User: The target is a bacterial tail assembly chaperone, and the binder is a nanobody, with residues numbered sequentially along each chain.
Target sequence: MCESLGTEPLESEIPVDYEDLPVDAQEALQIYNKLRDEWDGFNGVYLGKNYAGILDIFTILDVPVEDRRTLFDLINMIDRHRMKALAEEREARKSQK
Starting nanobody: QVQLVESGGGLVQAGGSLRLSCAASRRTLFFDEMAWFRQAPGKEREFVAKIDWISGSTTYGDSVKGRFTISRDKGKNTVYLQMDSLKPEDTAVYYCAAFIYLYLGGGPRRIDYWGQGTQVTVSS

Predicted complex (target, then binder):
């Protein structure tokens, strides 16, 4: 637990077994990785990904229109999971002093 | 999971041409780059050519510049290697590769996918 967090960047809540994930999850992670991170630099709080330009990314990657909703939902799920994980890590650090 | 399938290899006379193809088994995986490598008996695997999937920008190994051309067909999820002015030294197993660049724990990571290879033999 602590060793895992100490050796990996804060954004590494993504499984190390990427290649074993379902293809849709792999695709969602690829697009997720292209989105900019938003931070409240004043408070050091992670605000998630900036979704500006996601339609352009779908277009550039030739994502079929019928797949876009599923990919967007998966990307949002990954984003929410990471925001929660970073919030929990921040709280754990406060408890340790 | 993802398979890369090469085709187009074979025997050709020196000075001749061949066109290799490599198709990915799944259209929905977004490769960042596709590339060709080759390995002759007793030698280490050598970079031949790569193409940035989105931009189409190409890079070539010094030994093949001016003779080989990499291209892609985004609609077929396929990369090609046009090999002209072939020499006996081009004899090798040619491997298709695809790369995905991600940021995972521990920093940037490249995920590699490799084909099984196709034999190219150039006779004198």
């Amino acid at each position: 637990m602590c060793e895992s967090l100490g050796t990996e960047p804060l954004e590494s809540e993504i499984p190390v077994d990427y290649e074993d994930l379902p293809v849709d999850a792999q695709e969602a992670l690829q697009i997720y990785n292209k989105l900019r991170d938003e931070w409240d630099g004043f408070n050091g709080v992670y605000l998630g990904k900036n979704y500006a330009g996601i339609l352009d990314i779908f277009t550039i990657l030739d994502v079929p229109v019928e797949d876009r909703r599923t990919l967007f939902d998966l990307i949002n799920m990954i984003d929410r999971h990471r925001m929660k994980a970073l919030a929990e890590e921040r709280e754990a650090r406060k408890s340790q002093k | 999971q993802v398979q890369l399938v090469e085709s187009g290899g074979g025997l050709v006379q020196a000075g001749g041409s061949l066109r290799l193809s490599c198709a990915a088994s799944r259209r929905t995986l977004f490769f960042d780059e596709m590339a060709w490598f080759r390995q002759a008996p007793g030698k280490e695997r050598e970079f031949v050519a790569k193409i940035d999937w989105i931009s189409g920008s190409t890079t070539y190994g010094d030994s093949v510049k001016g003779r080989f051309t990499i291209s892609r067909d985004k609609g077929k999820n396929t990369v090609y290697l046009q090999m002209d002015s072939l020499k006996p030294e081009d004899t090798a197993v040619y491997y298709c590769a695809a790369f995905i660049y991600l940021y995972l724990g521990g920093g940037p990571r490249r995920i590699d996918y490799w084909g099984q290879g196709t034999q190219v033999t150039v006779s004198s």
Every structure and verdict discussed here is a prediction model's reading of the interface, computed rather than measured in a lab.
I'm thinking about D32W plus I100H for the binder. In the baseline, D32 in CDR1 forms a salt bridge with the target's K34, and I100 in CDR3 packs against the target's Q30. Worth it?

Advisor: Probably not; binding is predicted to fall. The model finds no reliable placement for either new side chain. Tryptophan has no charge to offer K34, which likely hurts, though the histidine change comes along with it and the two can't be separated.

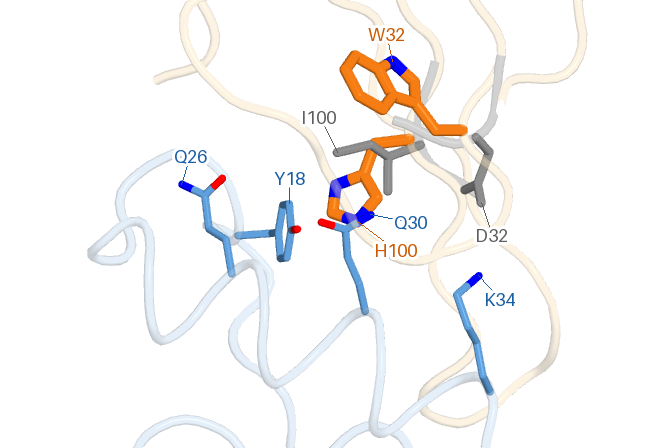
D32W and I100H laid onto the earlier design's pose, near target residues Y18, Q26, Q30 and K34; old side chains are gray, new ones orange and the target's residues blue. These views use one predicted model apiece and draw its polar contacts as dashes; the text goes by what most predictions agree on, which may be fewer bonds.

User: Classify the effect of F30I with Y113R on binding to the target. F30, in CDR1, packs on the target's E27, Q30, I31, L61 and V63, and its backbone hydrogen-bonds to Q30. Y113, late in CDR3, only grazes the target's Y18, E19 and Q26.

Advisor: Decreased, by prediction. Neither new residue is placed with confidence. Both changes give up an aromatic ring, and isoleucine is smaller than the phenylalanine that covers so much of the target, so lost contact is a plausible cause. The pair doesn't show which change matters more.

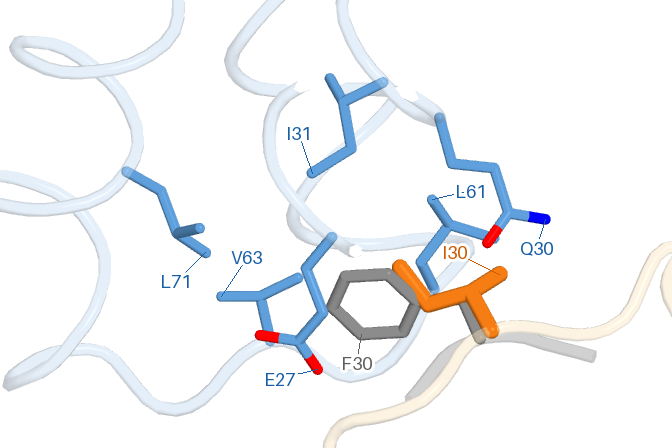
F30I beside target residues E27, Q30, I31, L61, V63 and L71.

User: Should T28V be avoided? T28 sits in CDR1 and hydrogen-bonds to the target's E27.

Advisor: Not necessarily; it's predicted to be neutral. V28 can't make that hydrogen bond and has no lasting contact with the target. Since nothing else changes, the bond itself probably contributes little. The baseline stays as it was.

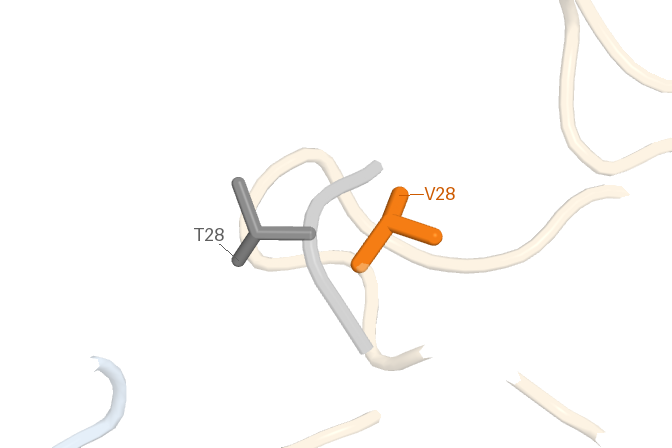
T28V, with the old binder laid onto the new pose; no target residue is close enough to be drawn.

User: What about L104Y, in CDR3? The leucine packs on the target's I14.

Advisor: Not for binding; no real change is expected. Y104 hydrogen-bonds to the backbone of the target's V16 and packs on its V16, Y18, L21 and L29. But the whole pose shifts: the binder's L102 no longer packs on Q30, and its R109 loses a hydrogen bond to the backbone of V16. The new contacts probably just offset the lost ones.

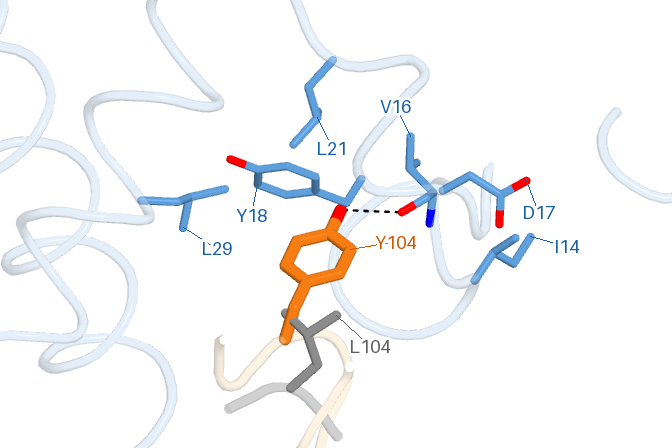
L104Y beside target residues I14, V16, D17, Y18, L21 and L29.

User: Now F30S and L102S together, from the same baseline. F30 has the broad contacts already described, and L102 in CDR3 packs on the target's Y18, Q30 and N33. Increased, decreased or unchanged?

Advisor: Decreased, and the predicted loss is large. The model can't place either serine with confidence. Two greasy side chains give way to small polar ones, so the likely cause is lost packing, with no way to divide the blame.

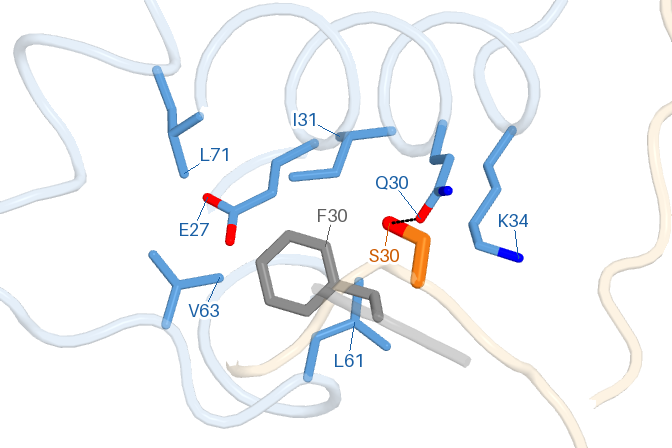
F30S beside target residues E27, Q30, I31, K34, L61, V63 and L71.

User: Should D52E with I100A be avoided? D52 in CDR2 has no steady contact with the target, while I100 packs on Q30.

Advisor: Yes, binding is predicted to drop. Both new side chains are left without a dependable position. Alanine is much smaller than isoleucine and can cover less of Q30, which may be the reason, but D52E can't be ruled out as a contributor.

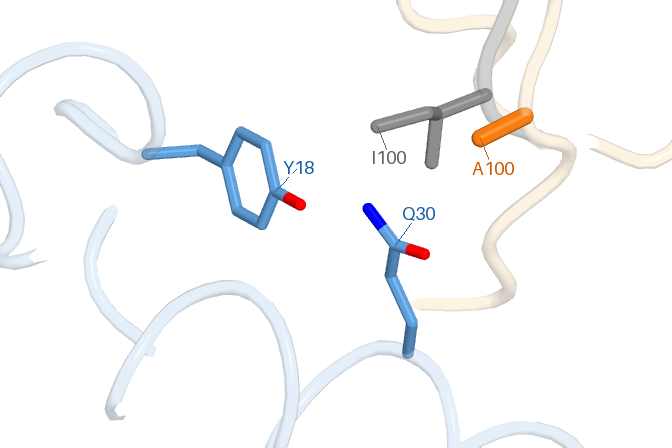
I100A beside target residues Y18 and Q30.

User: Thinking about D32Y alone, so the residue that forms the salt bridge with the target's K34 becomes a tyrosine. Worth it?

Advisor: Probably not; a large fall in binding is predicted. Y32 has no trustworthy placement. This is a single change, so the loss belongs to position 32, and the simplest reading is that tyrosine lacks the negative charge that pairs with K34.

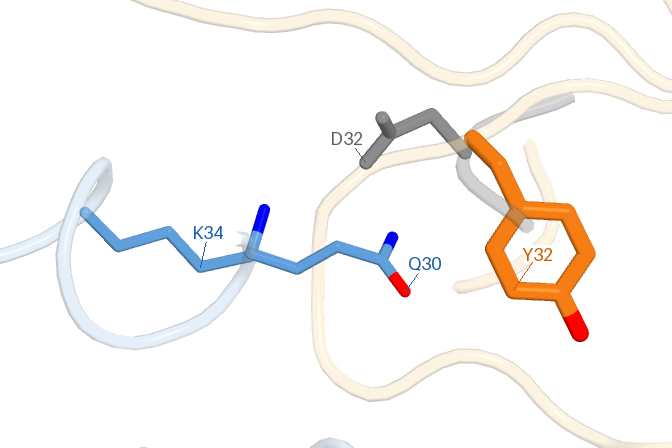
D32Y laid onto the earlier design's pose, near target residues Q30 and K34.

User: How would you classify T28S plus I100L? T28 hydrogen-bonds to the target's E27, and I100 packs on Q30.

Advisor: Decreased, by prediction. The model is unsure where S28 and L100 go. Both are conservative swaps, and the contacts don't explain the drop. Leucine is as greasy as isoleucine but shaped differently, so fit at position 100 is one possibility.

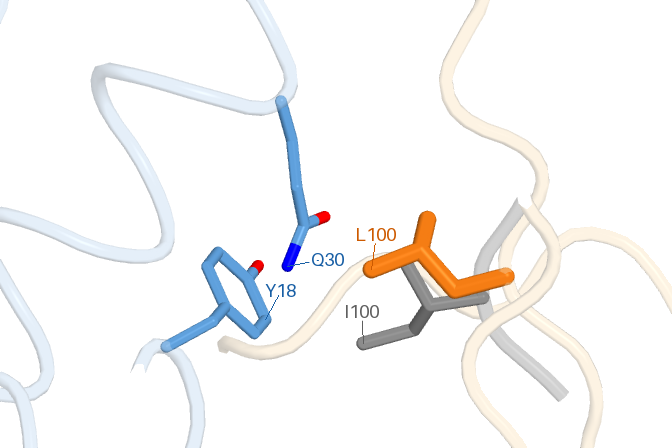
I100L beside target residues Y18 and Q30.

User: Should I54L with L102W be avoided? I54, in CDR2, packs on the target's I60, and L102 packs on Y18, Q30 and N33.

Advisor: Yes, binding is predicted to drop sharply. Neither replacement gets a confident position. Tryptophan is far bulkier than leucine and may not fit where L102 sits, though the change at I54 could share the blame.

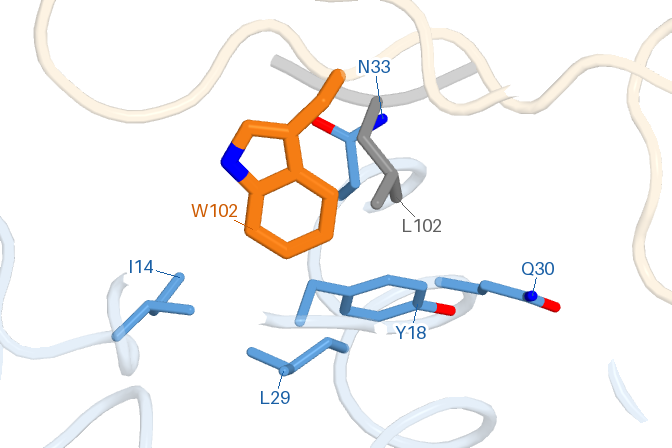
L102W beside target residues I14, Y18, L29, Q30 and N33.

User: And D32N with G107A? D32 holds the salt bridge to the target's K34; G107 in CDR3 has no steady contact.

Advisor: Probably not worth it; binding is predicted to fall. There is no clear placement for N32 or A107. Asparagine is close to aspartate in size but uncharged, so losing the attraction to K34 is the likelier cause. G107A remains a possible contributor.

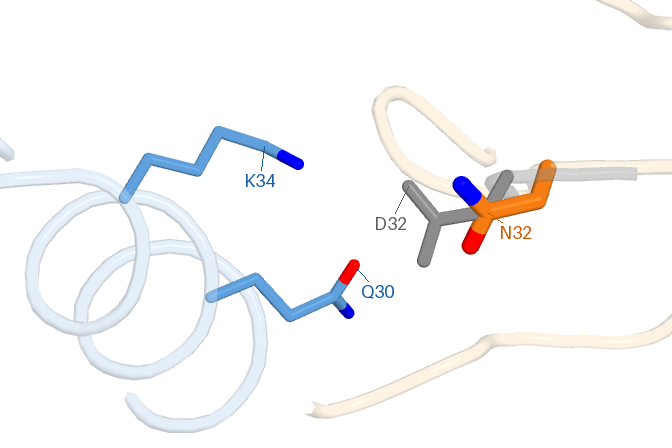
D32N beside target residues Q30 and K34.

User: Classify T28D plus F31Y, both in CDR1. T28 hydrogen-bonds to the target's E27, and F31 only brushes Q30.

Advisor: Unchanged, as far as the prediction goes. D28 packs on the target's V23 but puts a negative charge near E27, and Y31 makes no steady contact. Elsewhere, the binder's I54 stops packing on I60 and R109 loses its hydrogen bond to the backbone of V16. Those contacts would suggest a loss, so they don't explain the neutral result.

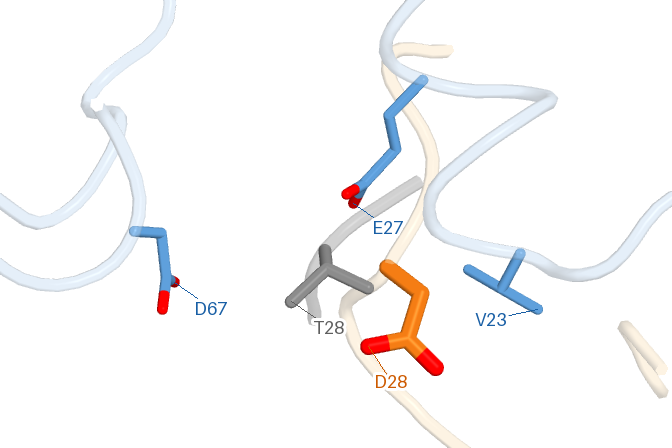
T28D beside target residues V23, E27 and D67.

User: Should Y103H with G106N be avoided? Both are in CDR3. The backbone of Y103 hydrogen-bonds to the target's N33, and G106 has no steady contact.

Advisor: No, the pair is predicted to boost binding. H103 keeps the backbone hydrogen bond to N33, and N106 still has no steady contact with the target. The contacts listed don't show where the gain comes from, nor which change earns it. Both are carried forward into the new baseline.

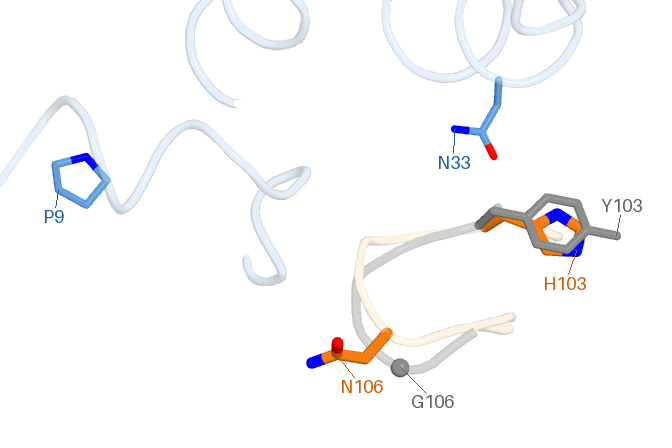
Y103H and G106N beside target residues P9 and N33.

User: With H103 and N106 in place, I'm thinking about L104N. The leucine packs on the target's I14. Worth it?

Advisor: Probably, yes. A gain in binding is predicted. N104 hydrogen-bonds to the target's S12, where leucine had only greasy contact to offer. A polar side chain probably suits this polar neighbor better. L104N joins the baseline.

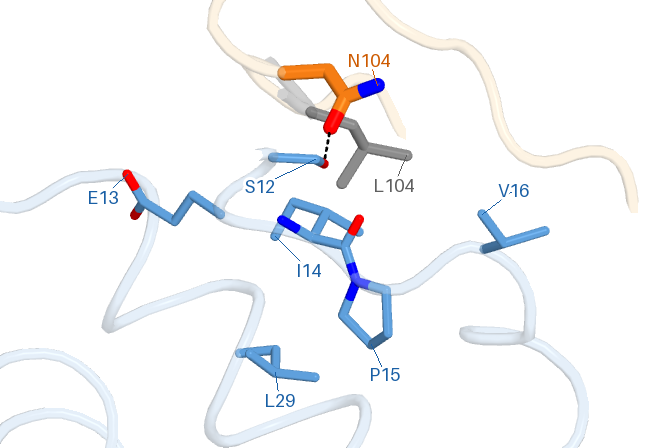
L104N beside target residues S12, E13, I14, P15, V16 and L29.

User: Classify T28D on its own in this baseline, where T28 hydrogen-bonds to the target's E27.

Advisor: Decreased, by prediction. D28 packs against E27 but brings a like charge close to it, and repulsion is the likely reason. The binder's N104 gains packing on S12, which evidently doesn't make up for it. The earlier pairing with F31Y came out neutral in a different baseline, so the size of this penalty is uncertain.

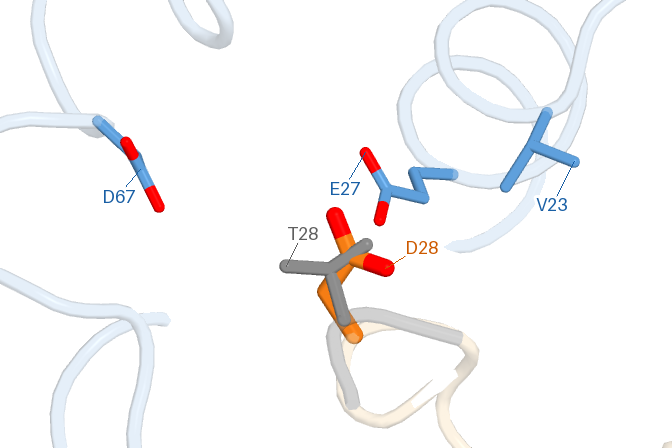
T28D beside target residues V23, E27 and D67.

User: Should R26I with F30V be avoided? R26 in CDR1 lightly touches the target's V23; F30 packs on E27, Q30, I31, L61 and V63, with its backbone bonded to Q30.

Advisor: Yes, a large drop in binding is predicted. I26 does pack on V23, and V30 keeps the backbone hydrogen bond to Q30, but its side chain now packs only on L61. Valine is probably too small to cover what phenylalanine did, though R26I may also play a part.

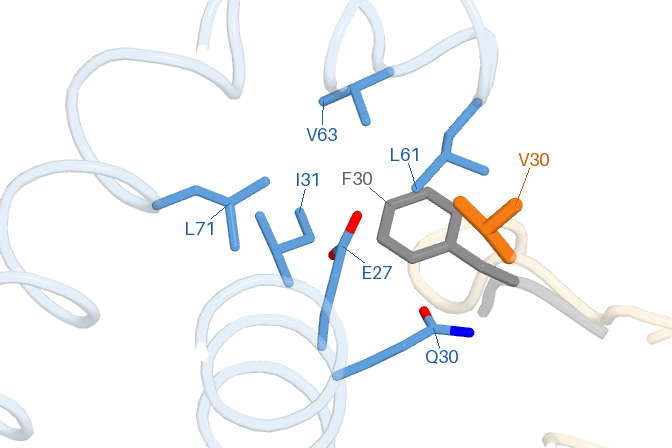
F30V beside target residues E27, Q30, I31, L61, V63 and L71.

User: What about D32E plus G107N? In the current baseline's pose, D32 makes no steady contact with the target, and neither does G107.

Advisor: Probably worth it; a gain in binding is predicted. E32 forms a salt bridge with the target's K34 and a hydrogen bond to Q30, while N107 still touches nothing steadily. The binder's N104 also gains packing on S12, and F30 loses its packing on Q30. Glutamate keeps the negative charge on a longer side chain, which likely helps it reach K34, but N107's share is unknown. Both changes enter the baseline.

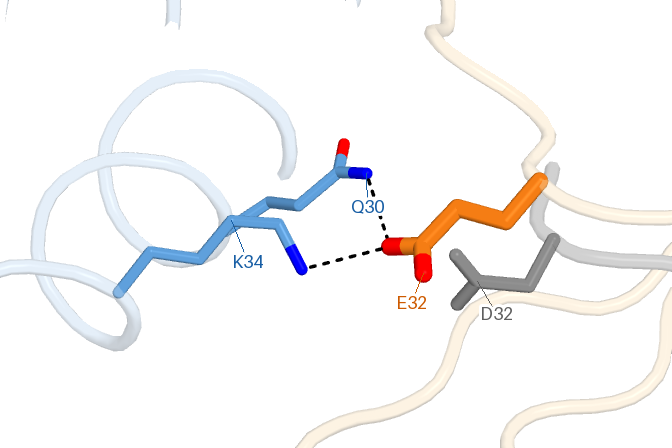
D32E beside target residues Q30 and K34.

User: Classify R27F. R27 is in CDR1 and has no steady contact with the target.

Advisor: Decreased, and by a large predicted margin. F27 packs on the target's V23, yet the binder's H103 loses both its packing on N33 and its side chain's hydrogen bond to the N33 backbone. Those losses may account for part of the drop; the contacts don't fully explain its size.

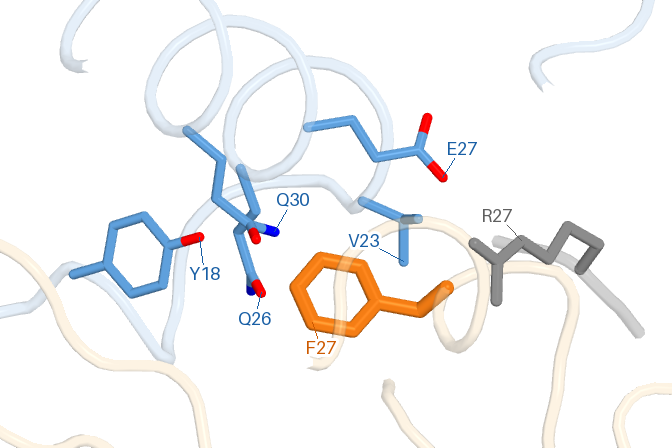
R27F, with the old binder laid onto the new pose, near target residues Y18, V23, Q26, E27 and Q30.

User: Should T28N with Y113E be avoided? T28 now only skims the target's V23 and E27, while Y113 hydrogen-bonds to Q26.

Advisor: Yes, binding is predicted to drop steeply. Neither N28 nor E113 is confidently placed. Losing tyrosine's ring and its bond to Q26 is a reasonable explanation, but T28N is part of the same variant.

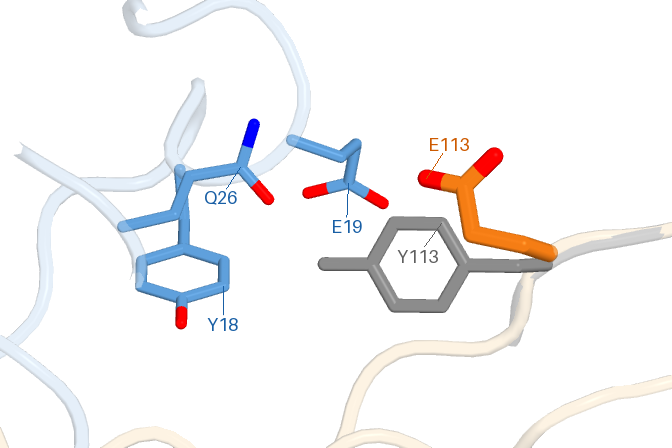
Y113E laid onto the earlier design's pose, near target residues Y18, E19 and Q26.

User: Which design comes out best overall?

Advisor: The baseline carrying D32E, Y103H, L104N, G106N and G107N. It is predicted to bind far better than the start, with moderate confidence in its modelled interface.
Final nanobody: QVQLVESGGGLVQAGGSLRLSCAASRRTLFFEEMAWFRQAPGKEREFVAKIDWISGSTTYGDSVKGRFTISRDKGKNTVYLQMDSLKPEDTAVYYCAAFIYLHNGNNPRRIDYWGQGTQVTVSS

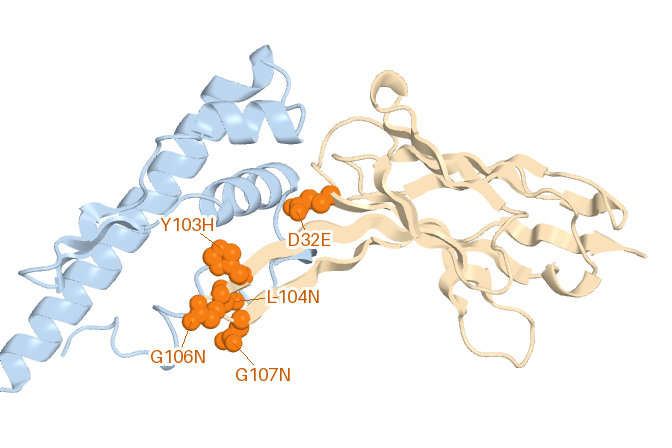
The whole final complex, with the target pale blue, the binder pale orange and the side chains that differ from the start shown as orange spheres.

User: So what does this target want from a binder?

Advisor: The predictions favor a greasy core with well-placed charge and polarity around it. At position 30, keep phenylalanine: it packs on the target's E27, I31, L61, V63 and L71, and every variant with a smaller residue there fares worse, though always alongside another change. L102, which packs on I14, Y18, Q30 and N33, looks equally worth keeping, since serine and tryptophan both come with large losses, again in pairs. I100 is best left alone too, with the same caveat.

Position 32 wants a negative charge facing K34. Uncharged replacements all do worse, tyrosine on its own, and glutamate is favored over aspartate, though it arrived with G107N. Position 104 favors a small polar residue: asparagine beside S12 helps, while tyrosine is neutral.

Near E27, avoid adding an acid at position 28; valine is tolerated there. Keep R27, whose change to phenylalanine is costly by itself, and keep tyrosine at 113, where the evidence is paired. H103 and N106 are favored together, for reasons the contacts leave open. R109, which reaches E19 and the backbone of I14, P15 and V16, looks valuable in the model but was never varied.